Q: How can a small helical binder grip a site where oily and aromatic side chains lie among charged ones, without burying a charge that has no partner? The target is a DarT domain-containing protein from Bacillota, possibly a single domain of it, and the binder has 63 residues.

Target: MTLGEKGFQPDMRLIETLPNGNIVFYHFTRADRLEKILSNKNGLCSYRPVACPNPPEEFEGCYLVEGFLEPLPKWLTENFYFGNLGIELVQEYIGNMLLRIEIPLDFPKVYIADYAHVLECRCFDEKGNSPLGLGYQCQTGNEVTQAYVNSYIPIKDYRGGHIAPVVQVLGKDNRIIIPNKYISISNVQPLK

Starting binder: MSEEVVIAHIRFRITALLGAFGNVEAVERMSEKFDEAESLADLEDLLAEVEEEHEKDYEEYGQ

Modelled complex:
Amino acid sequence: MTLGEKGFQPDMRLIETLPNGNIVFYHFTRADRLEKILSNKNGLCSYRPVACPNPPEEFEGCYLVEGFLEPLPKWLTENFYFGNLGIELVQEYIGNMLLRIEIPLDFPKVYIADYAHVLECRCFDEKGNSPLGLGYQCQTGNEVTQAYVNSYIPIKDYRGGHIAPVVQVLGKDNRIIIPNKYISISNVQPLK
Amino acid sequence: MSEEVVIAHIRFRITALLGAFGNVEAVERMSEKFDEAESLADLEDLLAEVEEEHEKDYEEYGQ
């Protein structure tokens, strides 16, 4: 049984869809960012570009906001191999304030990526093997970022099956990618 | 905890931090060190560097 079989199995969860057709996903941030993010005419910005050697043309010049399909994803919590390390790292390095994002299904440039590509190549250092069962080999940071971007599926087309799903919302520049009107504070408590 | 598990946890920390950077040049530089790191000591040294750089990166690029 591979390490993937012990804690990183394909997740069939789809994005939460409300009766009105809107989709819901979640984003962590630091408390000192909340007032600006939630204020009128503001929202989530990003300076993090889509960074891989050979980005698809439609992603060129785009910046990204990342999120999760659920407030406390299983692949970050209660993981058989890592326990709660994943969610602890998100809260320590990203932030422990959880935002709930509700957008229309036709919101532009919404994708879902599989972070397992990153974990397979970086976390376990088993080059030449496929510890999470993805069936390929990455050896360098460029290969890792390319594999991650190659895993993007438009949210409308996603039918589940990513091991470590991460929502990706792309904007043309580093301005507001998700306006504040779509954002609220989630009532889910951080793990200890 | 075995050394193998400790190494995997440290690699996970480095991976998570690098994924949160906005500064592409810093990520490229530290990723090269990550590619070459082999020992626990190498990884511990790299983690410390990445943690320090992350705080600077967040001040400039954080949401």
């Amino acid at each position: 049984m591979t390490l993937g079989e012990k804690g990183f199995q394909p997740d069939m969860r789809l994005i939460e869809t409300l009766p009105n057709g809107n989709i819901v996903f979640y984003h962590f941030t630091r408390a000192d960012r909340l007032e600006k993010i939630l204020s009128n005419k503001n929202g989530l910005c990003s300076y993090r570009p889509v960074a891989c050697p050979n980005p698809p043309e439609e992603f060129e010049g785009c910046y990204l906001v990342e999120g999760f399909l659920e407030p406390l994803p299983k692949w970050l919590t209660e993981n058989f191999y890592f326990g709660n390390l994943g969610i602890e790292l998100v809260q320590e390095y990203i932030g422990n304030m959880l935002l709930r994002i509700e957008i229309p299904l036709d919101f532009p440039k919404v994708y879902i990526a599989d972070y397992a590509h990153v974990l397979e190549c970086r976390c376990f250092d088993e080059k030449g093997n496929s510890p999470l069962g993805l069936g390929y080999q990455c050896q360098t940071g460029n290969e890792v970022t390319q594999a991650y971007v190659n895993s993007y599926i438009p949210i409308k087309d996603y039918r589940g099956g990513h091991i470590a799903p991460v929502v990706q919302v792309l904007g043309k520049d580093n301005r507001i990618i998700i306006p504040n009107k779509y954002i609220s504070i989630s009532n889910v408590q951080p793990l200890k | 905890m075995s050394e193998e598990v400790v190494i995997a946890h440290i690699r996970f920390r480095i991976t998570a931090l690098l994924g949160a950077f906005g500064n592409v040049e810093a990520v490229e530089r530290m990723s090269e060190k990550f590619d070459e790191a082999e020992s626990l000591a190498d990884l511990e040294d790299l983690l410390a560097e990445v943690e320090e750089e992350h705080e600077k990166d967040y001040e400039e690029y954080g949401q």

A: The site offers a greasy stretch around Phe82, Leu85, Leu89 and Tyr93, along with charges such as Arg48, Glu92 and Arg122. The binder meets it mainly with the first and third of its three helices. All structures and outcomes here are computed, so they are plausible but untested by measurement.

Q: What comes of the binder swaps Arg13→Leu, Asp35→Lys and His54→Phe?

A: This mutant scores above the start and becomes the parent, the design that further swaps build on. In helix 1, Leu13 gives up arginine's bonds to target Glu92 and Tyr93 and lies against Leu85 and Leu89. In helix 2, Lys35 loses aspartate's salt bridge to target Arg122 and reaches Gln139. In helix 3, Phe54 trades hydrogen bonds for contact with target Tyr93 and Ile94. Covering oily surface may be what pays, but no swap can be credited alone.

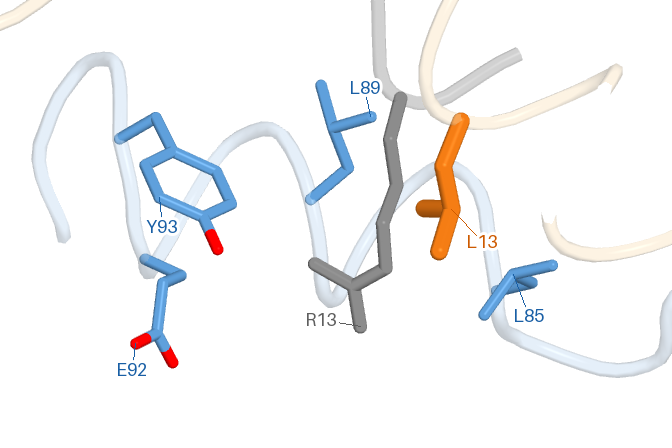
Binder Arg13→Leu beside target Leu85, Leu89, Glu92 and Tyr93, with the old side chain gray, the new one orange and target residues blue. Throughout, dashed lines are the polar contacts of just the one model drawn; the description keeps to bonds found in a majority of the models.

Q: And Phe12→Leu, in helix 1?

A: It is predicted to bind far worse, so the parent stays. The ring spans target Phe82, Leu85, Gly86 and Leu119, whereas leucine reaches only Tyr81 and Phe82. Being oily is apparently not enough, and the ring's breadth seems to matter.

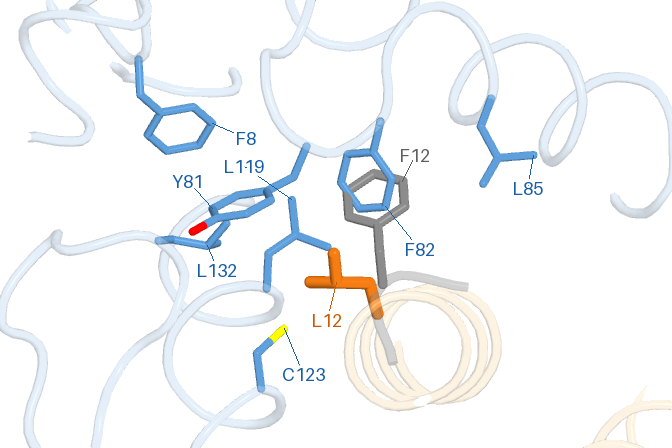
Phe12→Leu among target Tyr81, Phe82, Leu85 and Leu119.

Q: What about Gly19→Glu, Glu51→Tyr and Glu55→Asn?

A: The calculation strongly disfavors them. Glu19, in helix 1, gains a salt bridge to target Arg48. In helix 3, though, position 51 loses its hydrogen bond to target Tyr93, and position 55 its salt bridge to Arg30. Binder Phe12 and Leu13 also leave target Leu85, so the new charge pair may come at the expense of fit elsewhere.

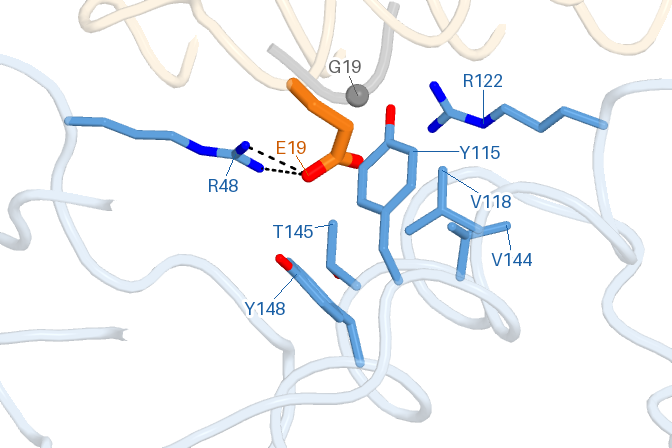
Gly19→Glu near target Arg48, Tyr115 and Val118.

Q: How do Ile14→Leu, Ala20→Lys and Glu51→Gln fare?

A: They score far below the parent, and the binder cannot be reliably placed. In the parent, Ile14 of helix 1 has no lasting target contact, Glu51 bonds to target Tyr93, and Ala20 grazes Arg48, Ile94 and Tyr115. A long, positive lysine might crowd that spot and repel the arginine, but this mutant cannot separate the swaps.

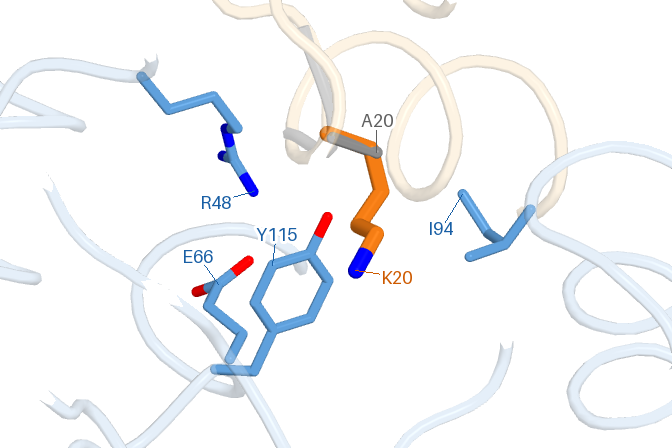
Ala20→Lys, laid onto the parent's pose, near target Arg48, Glu66, Ile94 and Tyr115.

Q: Suppose the swaps are Val5→Trp, Ala20→Ile and Phe34→Leu?

A: Predicted binding is much worse. Ile20 reaches target Ile94 and makes a backbone bond to Arg48, but Trp5 in helix 1 and Leu34 in helix 2 lose their predecessors' light touch on Tyr81 and Arg122. Other helix 1 contacts with target Tyr81 also go. Position 20 may have little room, though any of the swaps could be responsible.

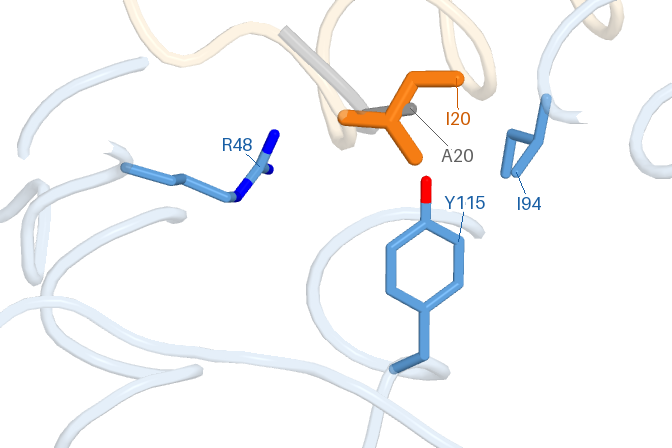
Ala20→Ile beside target Arg48, Ile94 and Tyr115.

Q: What happens with Glu51→Gln and Gln63→Asn?

A: The calculation favors this mutant, and it becomes the parent. Gln51 keeps the hydrogen bond and contact with target Tyr93 while shedding a charge. At the binder's tail, Asn63 retains a backbone bond to target Thr29 and adds bonds to His27, Cys45 and Ser46. The shorter amide may suit this polar spot, although the gain belongs to the pair.

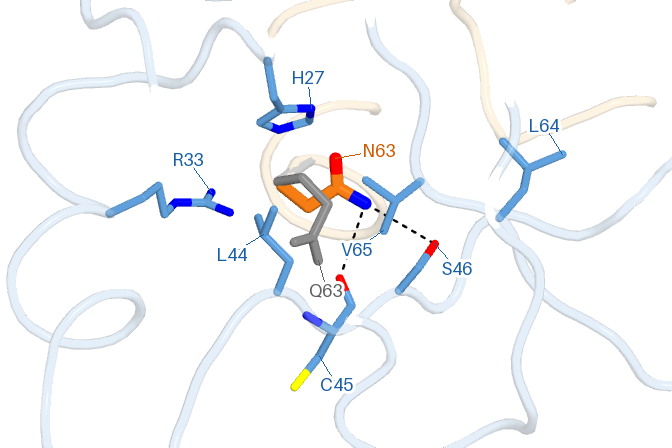
Gln63→Asn near target His27, Cys45 and Ser46.

Q: And Glu4→Gln, Val5→Ala and Leu17→Phe, all in helix 1?

A: This mutant scores well below the parent. Position 4 stays clear of the target, and Ala5 meets target Phe82. Leu17 lies against both Leu89 and Tyr93 of the target, but phenylalanine keeps only Tyr93, and binder Phe12 and Leu13 lose contacts too. The ring may disturb the helix's seating.

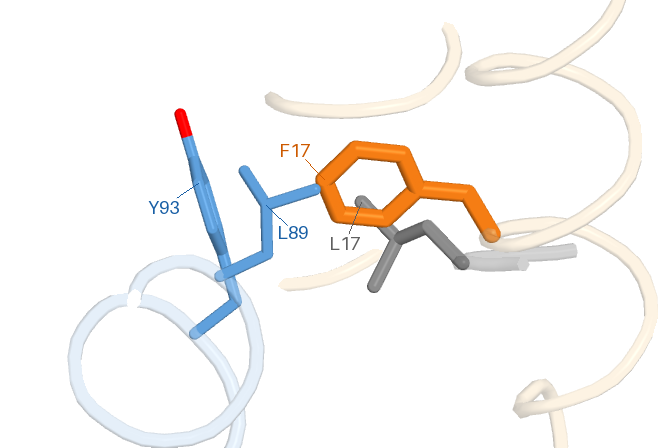
Leu17→Phe beside target Leu89 and Tyr93.

Q: What do Thr15→Val and Gly62→Asp do?

A: They are predicted to weaken binding greatly. Val15, in helix 1, keeps target Val118 and Leu119 and exchanges Arg122 for Cys121 and Phe124. Asp62 adds a salt bridge to target Arg48, but neighboring Asn63 loses its backbone bonds to His27 and Thr29. Glycine's flexibility may be what lets the tail settle.

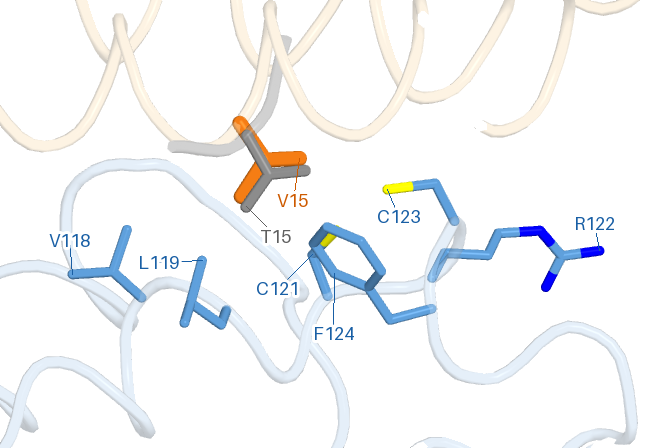
Thr15→Val among target Val118, Leu119, Arg122 and Phe124.

Q: How about Leu13→Val alone?

A: It scores below the parent. Valine holds target Leu89 but no longer reaches Leu85, and binder Phe12 slips off Gly86 and Cys123. Leucine's extra length probably helps cover this oily surface.

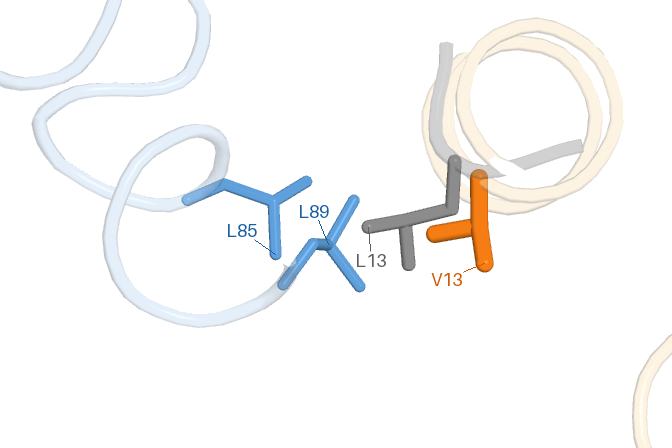
Leu13→Val beside target Leu85 and Leu89.

Q: And Glu4→His with Phe34→Trp?

A: The pair is disfavored by the calculation. His4 finds target Glu126, but Trp34 only brushes Arg122, where phenylalanine rests against it. Binder Phe12 and Thr15 both lose target Cys123, which may outweigh the new contact.

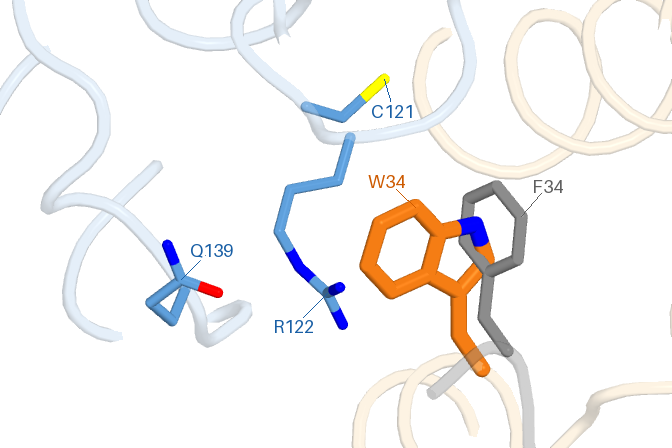
Phe34→Trp near target Cys121, Arg122 and Gln139.

Q: What is the effect of Tyr61→Asp, in helix 3?

A: The mutant is predicted to bind far worse, with no dependable placement on the target. Tyrosine lies against target Tyr47 and Arg48, offering a flat face that suits both an aromatic ring and an arginine. A small carboxylate presumably cannot replace it, even with a positive charge nearby.

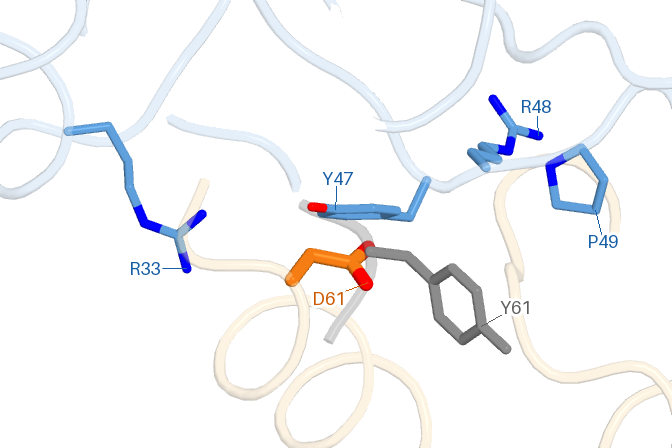
Tyr61→Asp, laid onto the parent's pose, near target Arg33, Tyr47, Arg48 and Pro49.

Q: And Phe21→Met, at the end of helix 1?

A: It scores far below the parent. The backbone bond to target Arg48 fades to a faint touch, and binder His9, Phe12 and Leu17 each lose some contact. Since that bond does not use the side chain, the ring may act indirectly, by bracing the binder's shape.

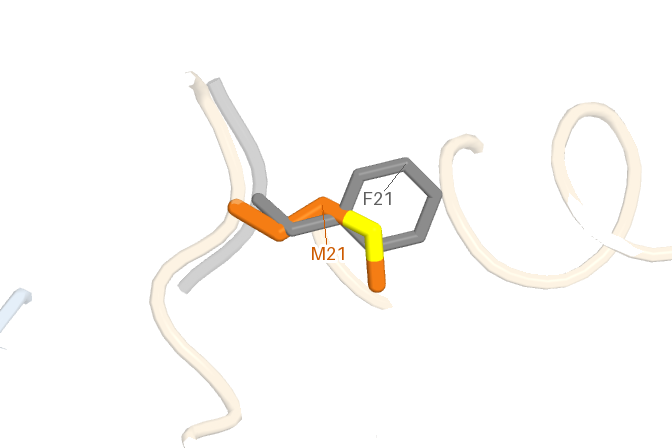
Phe21→Met, with no target residue near enough to be drawn.

Q: What follows from Arg11→Val, Phe54→Asn and Glu60→Arg?

A: The calculation heavily disfavors the mutant and gives it no trustworthy position. In the parent, Arg11 of helix 1 only skims target Arg122 and Cys123, and Glu60 of helix 3 skims Tyr47. Phe54 covers target Tyr93 and Ile94, so losing its ring is a plausible but unproven cause.

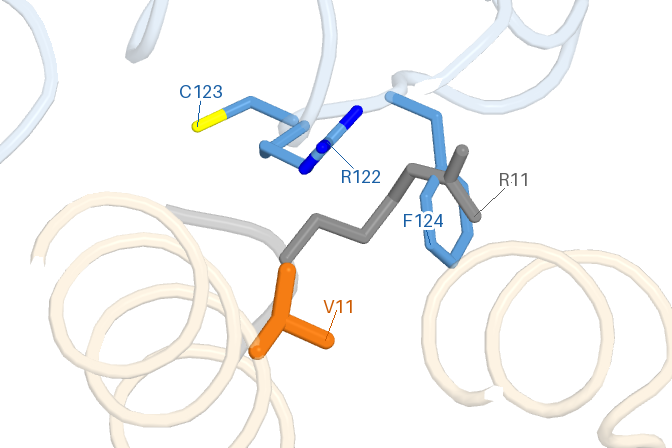
Arg11→Val near target Arg122, Cys123 and Phe124.

Q: How does Leu17→Ile compare?

A: It is predicted to bind much worse. Like phenylalanine here, isoleucine keeps target Tyr93 and loses Leu89, while binder Phe12 leaves Leu119. Leucine and isoleucine are isomers, so shape seems to count for more than size or oiliness.

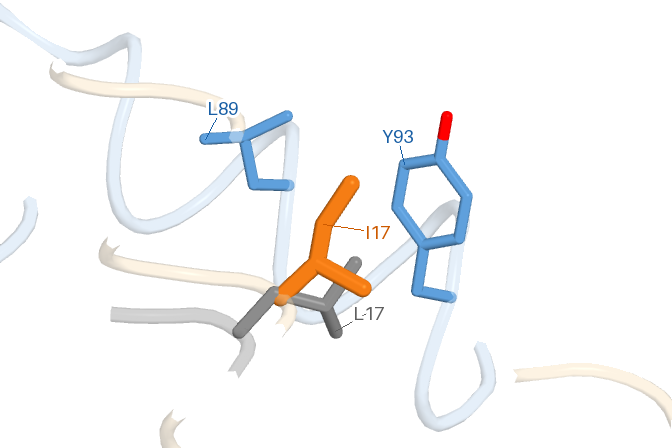
Leu17→Ile beside target Leu89 and Tyr93.

Q: What about Val5→Thr, Phe12→Asn and Phe34→Leu?

A: Together they score far below the parent. Thr5 and Leu34 make no lasting target contact. Asn12 gives up the ring's broad hold, merely grazing target Tyr81, Phe82 and Asn84. The swaps are not separated, but the result agrees with Phe12→Leu in suggesting that this position needs a large oily face.

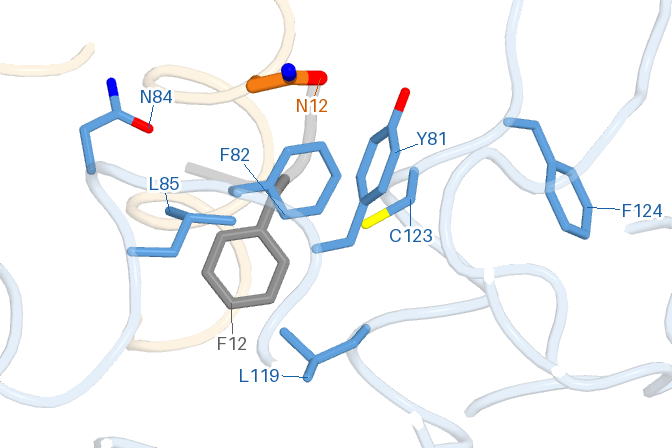
Phe12→Asn among target Tyr81, Phe82, Asn84 and Leu85.

Q: And Phe34→Trp by itself?

A: Predicted binding is worse. Tryptophan still rests against target Arg122, and binder Thr15 exchanges its packing against Val118 for a hydrogen bond to that residue's backbone. These small changes do not clearly explain the drop.

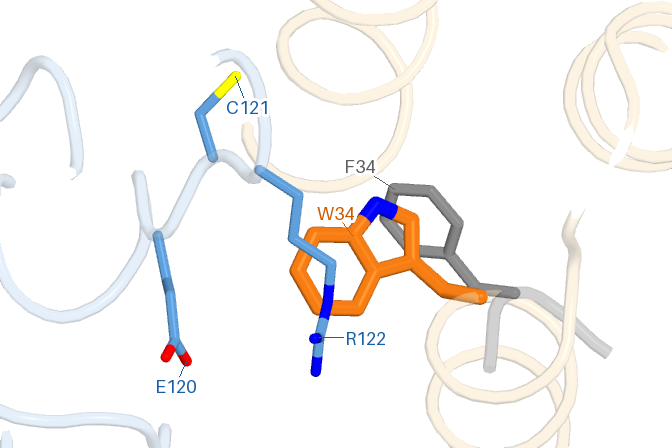
Phe34→Trp near target Glu120, Cys121 and Arg122.

Q: What does Ile14→Leu do by itself?

A: This mutant scores above the parent and replaces it. Isoleucine has no lasting target contact, whereas leucine meets target Phe124, an oily partner. The whole binder also shifts, with Val5 now on target Leu85 and His9 moving from Phe82 to Leu89, so the gain may reflect reseating as much as the new contact. With Glu51→Gln also part of a favored mutant, Ala20→Lys becomes the likeliest cause of the earlier drop when all three came together.

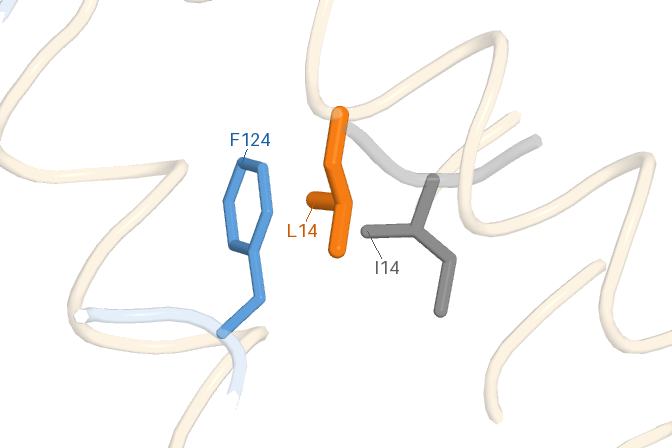
Ile14→Leu beside target Phe124.

Q: Which design is best overall?

A: This latest mutant, which carries Arg13→Leu, Ile14→Leu, Asp35→Lys, Glu51→Gln, His54→Phe and Gln63→Asn. It scores far above the start, and its interface is modelled with confidence.

Final binder: MSEEVVIAHIRFLLTALLGAFGNVEAVERMSEKFKEAESLADLEDLLAEVQEEFEKDYEEYGN

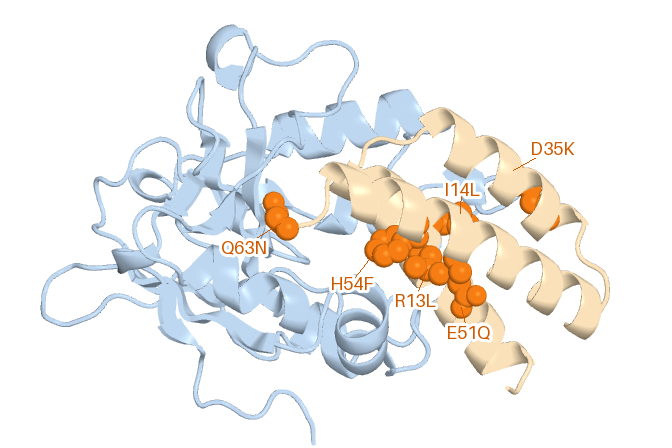
The final complex, with the target pale blue, the binder pale orange and side chains that differ from the start as orange spheres.

Q: So what does this target want from a binder?

A: The predictions favor an oily helix 1 face of the proper shape. Binder position 12 wants a broad ring, which in the final pose meets target Phe82, Leu89, Val90, Tyr93 and Ile94. Leucine is preferred at 13, against target Tyr93, and at 14, against Phe124. Leu17 and Phe21 are worth keeping, and Phe34 is preferred to tryptophan, though these were tested before the pose shifted.

On helix 3, the favored design sets Gln51 and Phe54 against target Tyr93, Tyr58 against Arg30 and Arg33, and Tyr61 against Tyr47 and Arg48. The evidence is most direct for the ring at 61. A flexible Gly62 and polar Asn63 let the tail hydrogen-bond to target Arg33, His27, Thr29 and Cys45.

The predictions argue against replacing the rings at 12, 21 or 61 with smaller side chains, and against beta-branched residues at 13, 14 or 17. Less certainly, since those swaps came in groups, they discourage bulk at 19, 20 and 62, even where it adds a salt bridge to target Arg48.